# Nanobody mutations at the surface of glycine cleavage system H protein

The target was glycine cleavage system H protein, the lipoyl-bearing carrier that shuttles intermediates during glycine breakdown.

Target sequence: MSRYFTEDHEWVDVDGDIGTVGISEYAQSQLGDIVFVDVPEDGKALSKGDEAAVVESVKAASDVYSPVSGNVLEGNSQLADDPSLVNSDAEGEGWFFKITLSDPSELETLMDETAYEAFVAKL

Starting nanobody (VHH) sequence: QLQLVESGGGLVQAGGSMRLSCAASRNFNIREMGWHRQAPGKQRELVAKIHREITNYADSVKGRFTISRDNTKNTVYLQMNSLKVEDTAVYYCAAKLPLSRESYWGQGTQVTVSS

Predicted structure:
């Protein structure tokens, strides 16, 4: 079970061939109060870097890009009712969607937690 | 503030080549860079964009244009080969910052392809 990050502040937790995707604590802190999340539909095919979801705060809207290629298993239905979960638990229950990885080698291009912390510290 | 400065435009004969450059003038973490163009009387259209290592091209330029990026210079390039009169347009550099949908634009550079 390993967590990886992108320079766009997405994270992916990998357990076998299943990835869980969300945005980092840094990202939610920069966006502010989250009021809307649009997650991808079950079965949607995504390529690494595709626009997968949208997150909106009172200040801004941002695309959420898929960190990996694969097929979406499910979106987090809790976010429609309680988008503030992204603020309170961004790297836990505030996950956006789950995806079956089609190319696990893509993880080699992502940052681990230590590299991501160093990246964020320079921002 | 983020500024984008294009260079490399001008006049070229059909079948020729040209390379555009766009440099960000400040040290920013830029998520995506790309090129759009606007021909007279037409709407601005995407030409090419690059996000990390992922590139996207308009169908009309696939196989003729190549986008690339130099992260050490915070600069994006558009290599345009086999140019056609239809490629005549003002070419705009575009950038998106992380955690935003807003695009930042350069002032544009004219590319004129003569027959």
């Amino acid at each position: 079970m390993s967590r990886y990050f992108t320079e766009d502040h997405e994270w992916v937790d990998v357990d076998g061939d299943i990835g869980t995707v969300g945005i980092s604590e840094y990202a939610q802190s920069q966006l502010g109060d989250i009021v809307f999340v649009d997650v991808p539909e079950d079965g949607k095919a995504l390529s690494k870097g595709d626009e997968a979801a949208v997150v909106e705060s009172v200040k801004a809207a941002s695309d959420v890009y898929s960190p990996v290629s694969g097929n979406v298993l499910e979106g987090n239905s809790q976010l429609a009712d309680d988008p503030s979960l992204v603020n309170s638990d961004a790297e836990g229950e505030g996950w956006f969607f789950k995806i079956t990885l089609s190319d696990p080698s893509e993880l080699e291009t992502l940052m681990d937690e230590t590299a991501y912390e160093a990246f964020v510290a320079k921002l | 503030q983020l500024q984008l400065v294009e260079s490399g435009g001008g006049l070229v004969q059909a079948g020729g080549s040209m390379r555009l450059s766009c440099a960000a003038s400040r040290n920013f973490n830029i998520r995506e860079m790309g090129w759009h163009r606007q021909a007279p009387g037409k709407q601005r259209e995407l030409v090419a964009k690059i996000h990390r290592e992922i590139t996207n091209y308009a169908d009309s330029v696939k196989g003729r244009f190549t986008i690339s990026r130099d992260n050490t210079k915070n600069t994006v390039y558009l290599q345009m080969n086999s140019l056609k009169v239809e490629d005549t347009a003002v070419y705009y550099c575009a950038a998106k910052l992380p955690l935003s949908r807003e695009s930042y634009w350069g002032q544009g550079t004219q590319v004129t392809v003569s027959s």

The site on the target comprised an acidic stretch around Glu7, Asp8 and His9, a strand running from Ala60 to Tyr65, a helical patch at Ala27, Gln30 and Leu31, and outlying residues including Lys48 and Leu123. Numbering is sequential along each chain and follows no antibody scheme. All structures, and every verdict on binding, were computed rather than measured. Each mutant was built on, and compared with, the best design so far, termed the incumbent.

## 1. L99V and S100I

With L99V and S100I engineered into CDR3, the binder was predicted to be a far looser partner. Its Leu99 had rested against target His9, Ala27 and Gln30, while Ser100 only grazed target Ala61 and Ser62. The mutant could not be placed reliably. Two adjacent β-branched residues may have distorted the loop, but their effects were not separated.

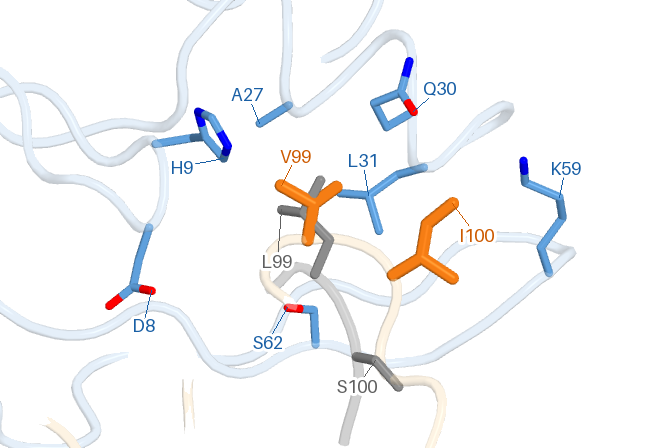
L99V and S100I are shown near target His9, Ala27, Gln30 and Ser62, with old side chains gray, new ones orange and target residues blue. Each close-up shows one of several predicted models, with close polar atoms joined by dashes; a bond that most other predictions lack is treated as absent in the text.

## 2. L99T and R101V

When L99T and R101V were introduced, the target was expected to be held much more weakly. Binder Arg101 had formed a salt bridge with target Asp63, a main-chain hydrogen bond with Ala61 and a contact with Val54. No dependable complex emerged. Losing that charge, shortening the hydrophobic side chain at 99, or both could have been responsible.

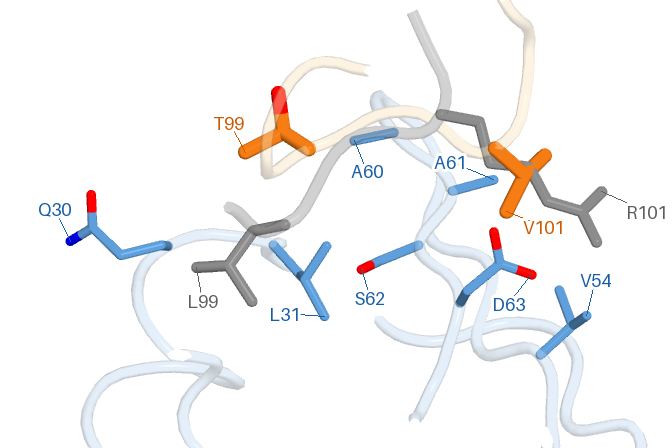
R101V and L99T are shown with target Gln30, Val54, Ala61 and Asp63.

## 3. H51V and P98W

What H51V and P98W did to predicted binding was reduce it. In CDR2, Val51 kept the contact that His51 had made with target Tyr65 but lost the hydrogen bond and packing with Asp8. In CDR3, Trp98 lay against target His9, which proline had only brushed, while neighboring Leu99 lost target His9 and Ala27. Binder Arg31 changed polar partners, and binder Glu32 approached the like-charged target Glu51. Neither mutation could be blamed individually.

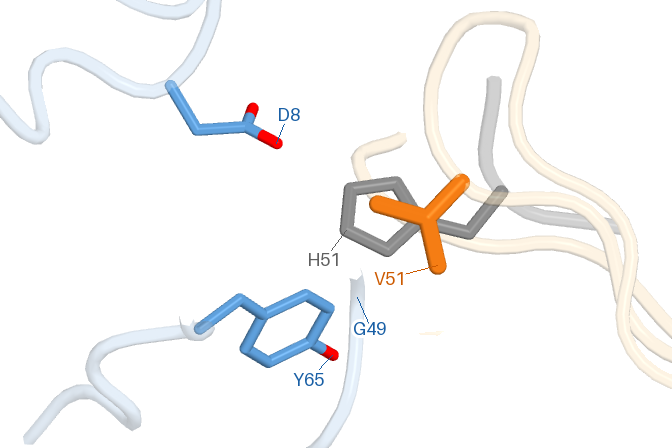
H51V is shown with target Asp8, Gly49 and Tyr65.

## 4. R52K and R101T

Under R52K and R101T, computed affinity moved sharply downward. Arg52 in CDR2 had touched target Thr6 and formed a salt bridge with Asp8. Lysine retained the charge there, whereas threonine removed the charge that had paired with target Asp63. Without a trustworthy structure, the cause remained uncertain.

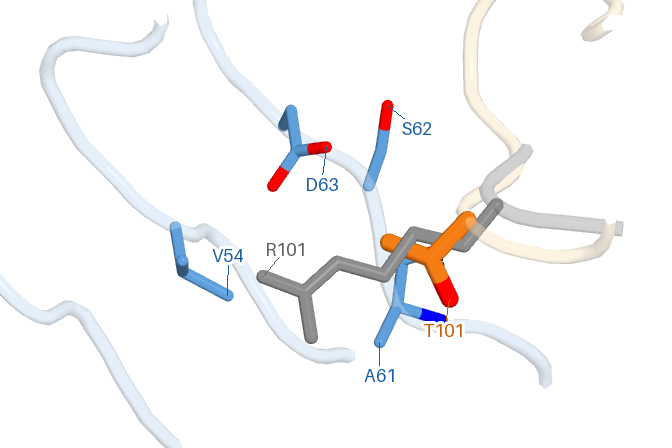
R101T is shown with target Val54, Ala61, Ser62 and Asp63.

## 5. N29F and H51L

The mutant combining N29F and H51L showed greatly reduced binding in the model. Asn29 in CDR1 had contacted target Leu123, and His51 had hydrogen-bonded to target Asp8, which a leucine side chain cannot do. The mutant found no well-defined position, so the part played by the bulky Phe29 was unknown.

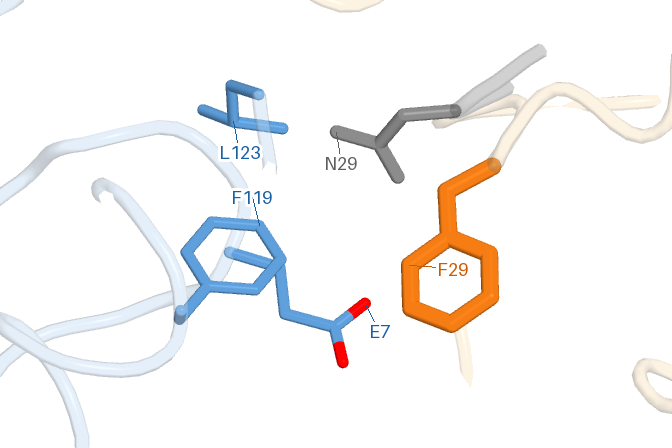
N29F, laid onto the earlier design's pose, is shown with target Glu7, Phe119 and Leu123.

## 6. E53D

Carrying E53D, the binder was essentially unchanged in predicted binding. Glu53 in CDR2 had lacked a consistent partner, whereas the shorter Asp53 formed a salt bridge with target Lys48. The cost of desolvating both charges may have offset their attraction. The starting design remained the incumbent.

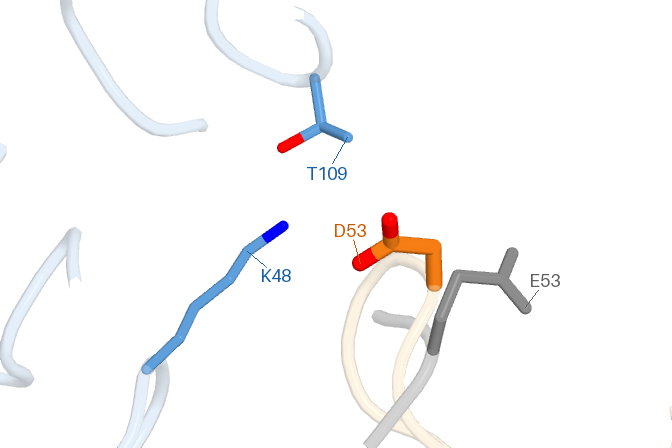
E53D is shown with target Lys48 and Thr109.

## 7. R31Q and E53D

With R31Q and E53D engineered in, the binder was predicted to be a tighter partner and became the incumbent. Arg31 in CDR1 had lain against target Asp8 and Tyr65, hydrogen-bonding to the latter. Gln31 kept both contacts but bonded to Asp8 instead. Binder Asp53 again paired with target Lys48, and binder Arg52 gained a hydrogen bond to target Thr6, packing against Asp8 and a salt bridge with Glu10.

Because E53D alone had been neutral, the gain pointed to R31Q, by itself or in combination. A smaller, uncharged residue may have let Arg52 engage the acidic stretch more fully.

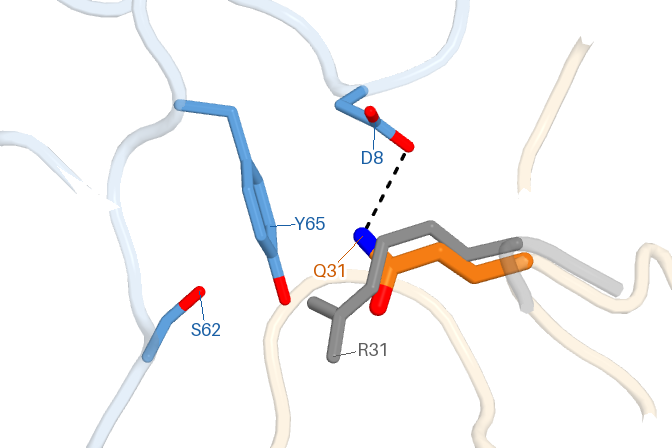
R31Q is shown with target Asp8, Ser62 and Tyr65.

## 8. R101N and S103L

When R101N and S103L were introduced, the target was expected to be held more tightly, and both were carried forward. Binder Asn101 gave up the salt bridge and the contact with target Val54 but preserved the main-chain bond to Ala61. It also lay against target Ser62 and hydrogen-bonded to both the backbone and side chain of Asp63.

Binder position 103 made no persistent contact as either residue, so the amide's fit to the strand was the likelier cause, although it was not isolated. Elsewhere, binder Asn29 eased off target Leu123, and binder Arg52 lost its recent Thr6 bond and Asp8 packing.

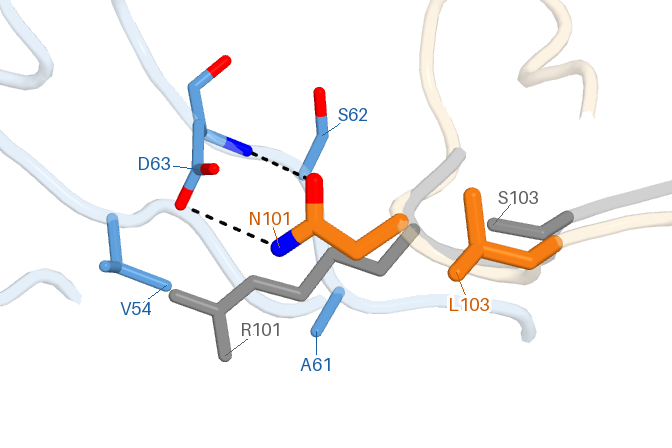
R101N and S103L are shown with target Val54, Ala61, Ser62 and Asp63.

## 9. R52Y and N101S

The modelled effect of R52Y and N101S was to reduce binding. Binder Tyr52 touched and hydrogen-bonded to target Asp8 but could not reproduce arginine's salt bridges with Asp8 and Glu10. Binder Ser101 merely skimmed target Ala61, leaving the strand without asparagine's hydrogen bonds. New contacts from binder Asn29 to target Glu7 and Phe119 evidently did not compensate.

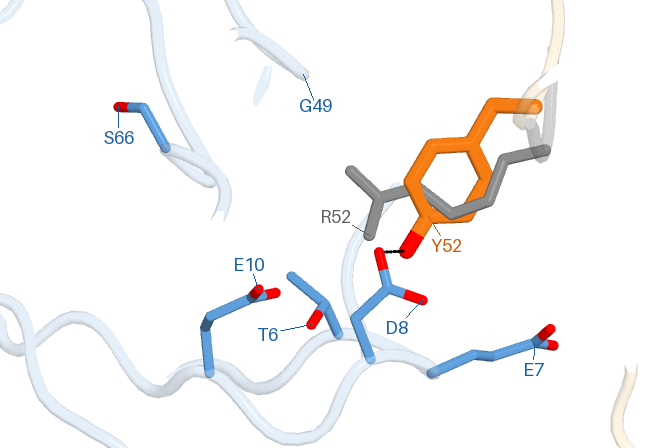
R52Y is shown with target Thr6, Glu7, Asp8 and Glu10.

## 10. N29D

Under N29D, computed affinity moved upward, and the mutant became the incumbent. Binder Asn29 had been in only marginal contact with target Phe119 and Leu123, whereas Asp29 settled against Leu123. Binder Arg52 gained packing and a backbone hydrogen bond at target Glu7, while binder Ile54 left target Gly49. The new carboxylate formed no salt bridge, so the benefit may have come from a small repositioning of the loops.

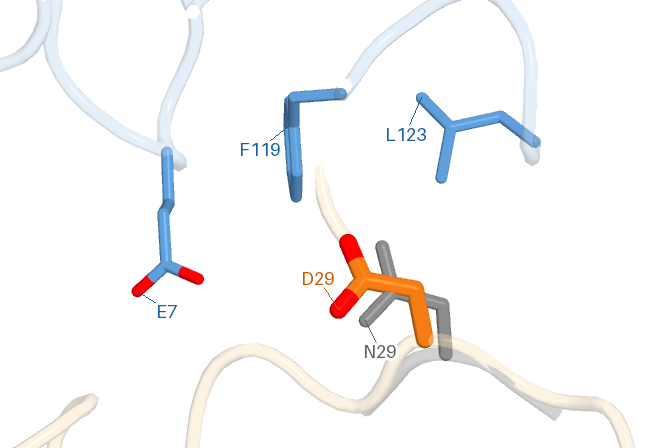
N29D is shown with target Glu7, Phe119 and Leu123.

## 11. H51T and N101I

The mutant combining H51T and N101I showed far weaker predicted binding. It replaced two of the binder's hydrogen-bonding side chains, one directed at target Asp8 and the other at Asp63. Threonine was probably too short to stand in for histidine, and isoleucine offered no polar group, but no reliable complex was available to check either explanation.

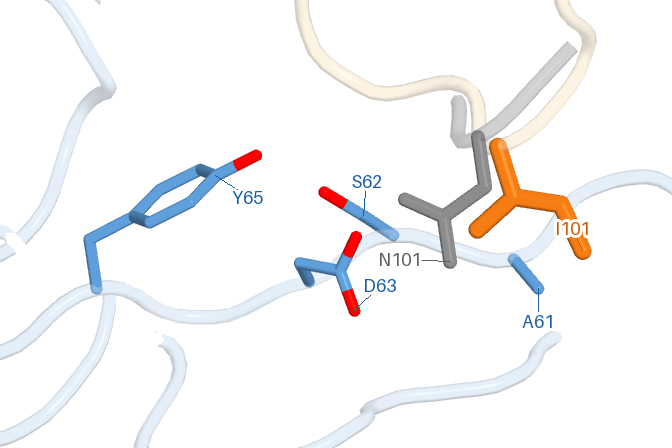
N101I is shown with target Ala61, Ser62, Asp63 and Tyr65.

## 12. N101T

Carrying N101T, the binder was severely impaired in modelled binding. Thr101 retained the main-chain bond to target Ala61 and the contact with Ser62 but lost every interaction with Asp63. Binder Arg52 also lost its bond to the backbone of target Glu7. This single mutation suggested that position 101 needed to reach Asp63, as both arginine and asparagine had.

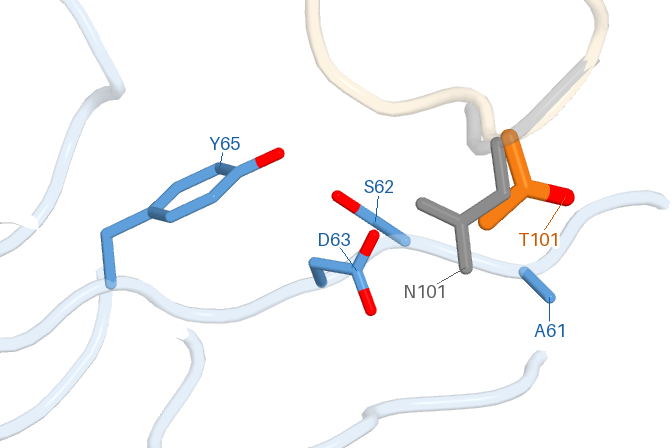
N101T is shown with target Ala61, Ser62, Asp63 and Tyr65.

## 13. R52D

With R52D engineered in, the binder was predicted to be a much looser partner. Arg52 had engaged target Glu7 and formed a salt bridge with Asp8, whereas Asp52 made no lasting contact. Binder His51 also lost its packing against Asp8. A short, negative side chain was presumably both out of reach of this acidic stretch and repelled by it.

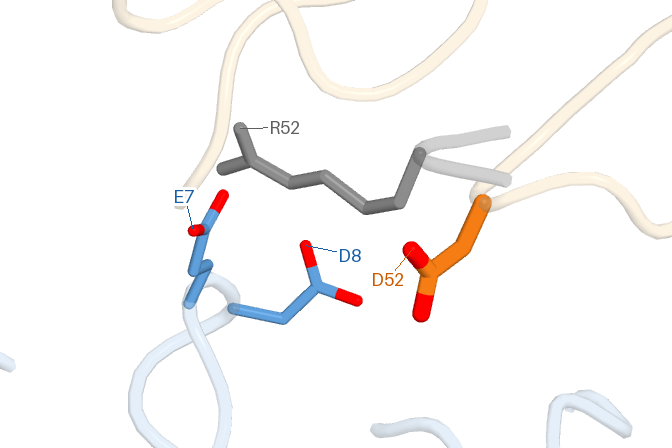
R52D is shown with target Glu7 and Asp8.

## 14. L99Y

When L99Y was introduced, the target was expected to be held far more weakly. Binder Leu99 had nestled among target His9, Ala27, Gln30 and Leu31. Tyr99 left Gln30, reached target Ile23, Val55 and Ser62, and hydrogen-bonded to the Asp8 backbone. Meanwhile, binder Arg52 shifted from target Glu7 to Thr6 and Glu10, and binder Lys96 lost its hydrogen bond to target Tyr65. The contacts alone did not explain so large a decline, though the bulkier ring may have strained the fit.

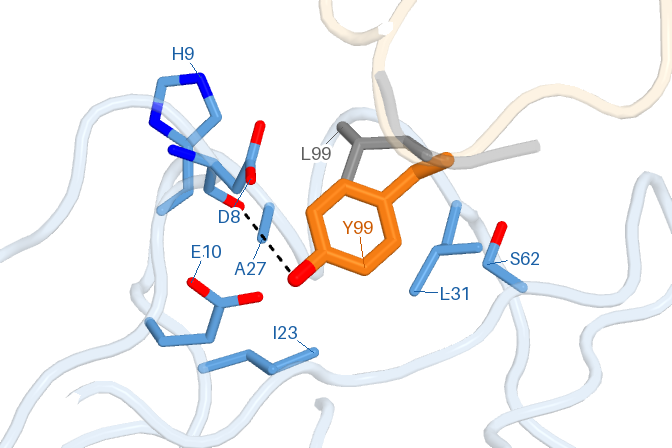
L99Y is shown with target Asp8, His9, Ile23, Ala27, Leu31 and Ser62.

## 15. R52G and N101A

What R52G and N101A did to computed binding was reduce it greatly. Binder Gly52 had no side chain to offer target Glu7 or Asp8. Binder Ala101 kept the main-chain bond to target Ala61 but lost Ser62 and Asp63. Either truncation might have sufficed, given the earlier single mutations at these positions.

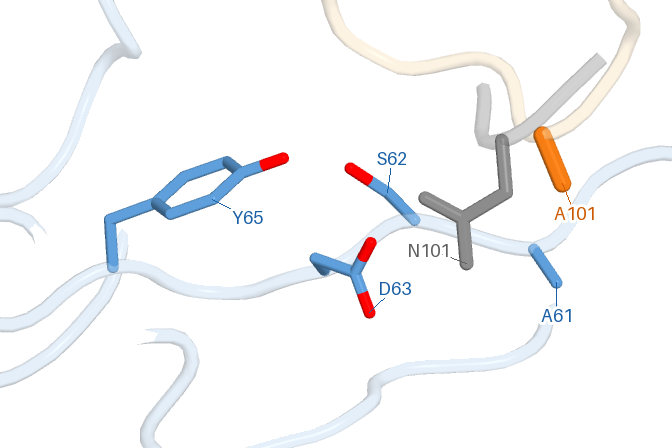
N101A is shown with target Ala61, Ser62, Asp63 and Tyr65.

## 16. D29G

Under D29G, predicted affinity fell steeply. Binder Asp29 had rested on target Leu123, whereas Gly29 scarcely met it or Phe119. Binder His51 lost packing against target Asp8, and binder Arg52 exchanged target Glu7 for Glu10. Contacts gained by binder Phe28 and Ile54, with target Lys122 and Gly49 respectively, did not make up the difference. Glycine may have loosened CDR1 and thereby disturbed the neighboring loop.

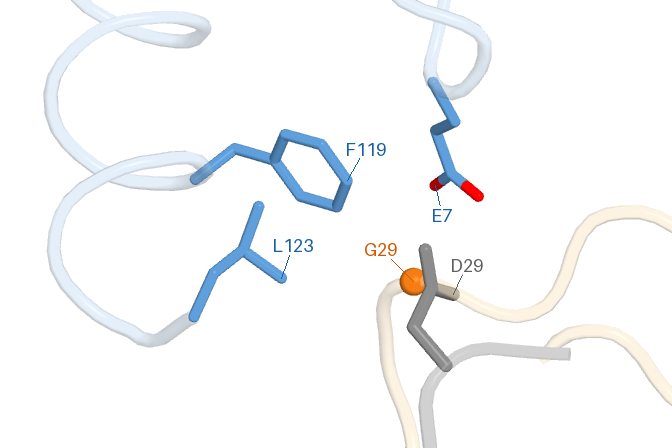
D29G is shown with target Glu7, Phe119 and Leu123.

## Final design and the target's preferences

The best design was mutant 10, which carried N29D, R31Q, E53D, R101N and S103L. It was predicted to bind far better than the starting nanobody, and its interface was modelled with confidence.

Final sequence: QLQLVESGGGLVQAGGSMRLSCAASRNFDIQEMGWHRQAPGKQRELVAKIHRDITNYADSVKGRFTISRDNTKNTVYLQMNSLKVEDTAVYYCAAKLPLSNELYWGQGTQVTVSS

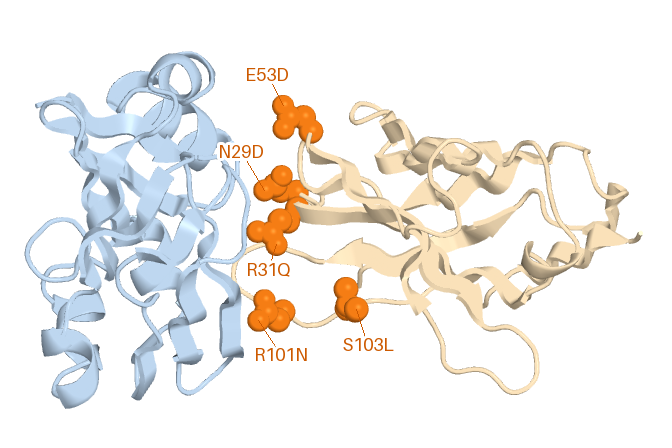
The final complex is shown with the target pale blue, the binder pale orange and the side chains that differ from the start as orange spheres.

The predictions favored a group of hydrogen-bond donors around target Asp8: a neutral glutamine at binder position 31, a histidine at 51 that also contacted target Tyr65, and a long, positive arginine at 52. Along the target strand, they favored asparagine at 101, bonded to Ala61 and Asp63, with the unmutated binder Lys96 bonding to Tyr65. Leucine at 99 suited the helical patch, and aspartate at 29 did best beside target Leu123. Binder Asp53 and Leu103 were retained without evidence of independent benefit.

The predictions disfavored an acidic residue at 52, tyrosine at 99, glycine at 29 and side chains at 101 that failed to engage target Asp63. Replacing binder His51 or shrinking Leu99 also fared poorly, although only in double mutants. Added contacts did not reliably improve predicted binding, particularly when they displaced existing ones.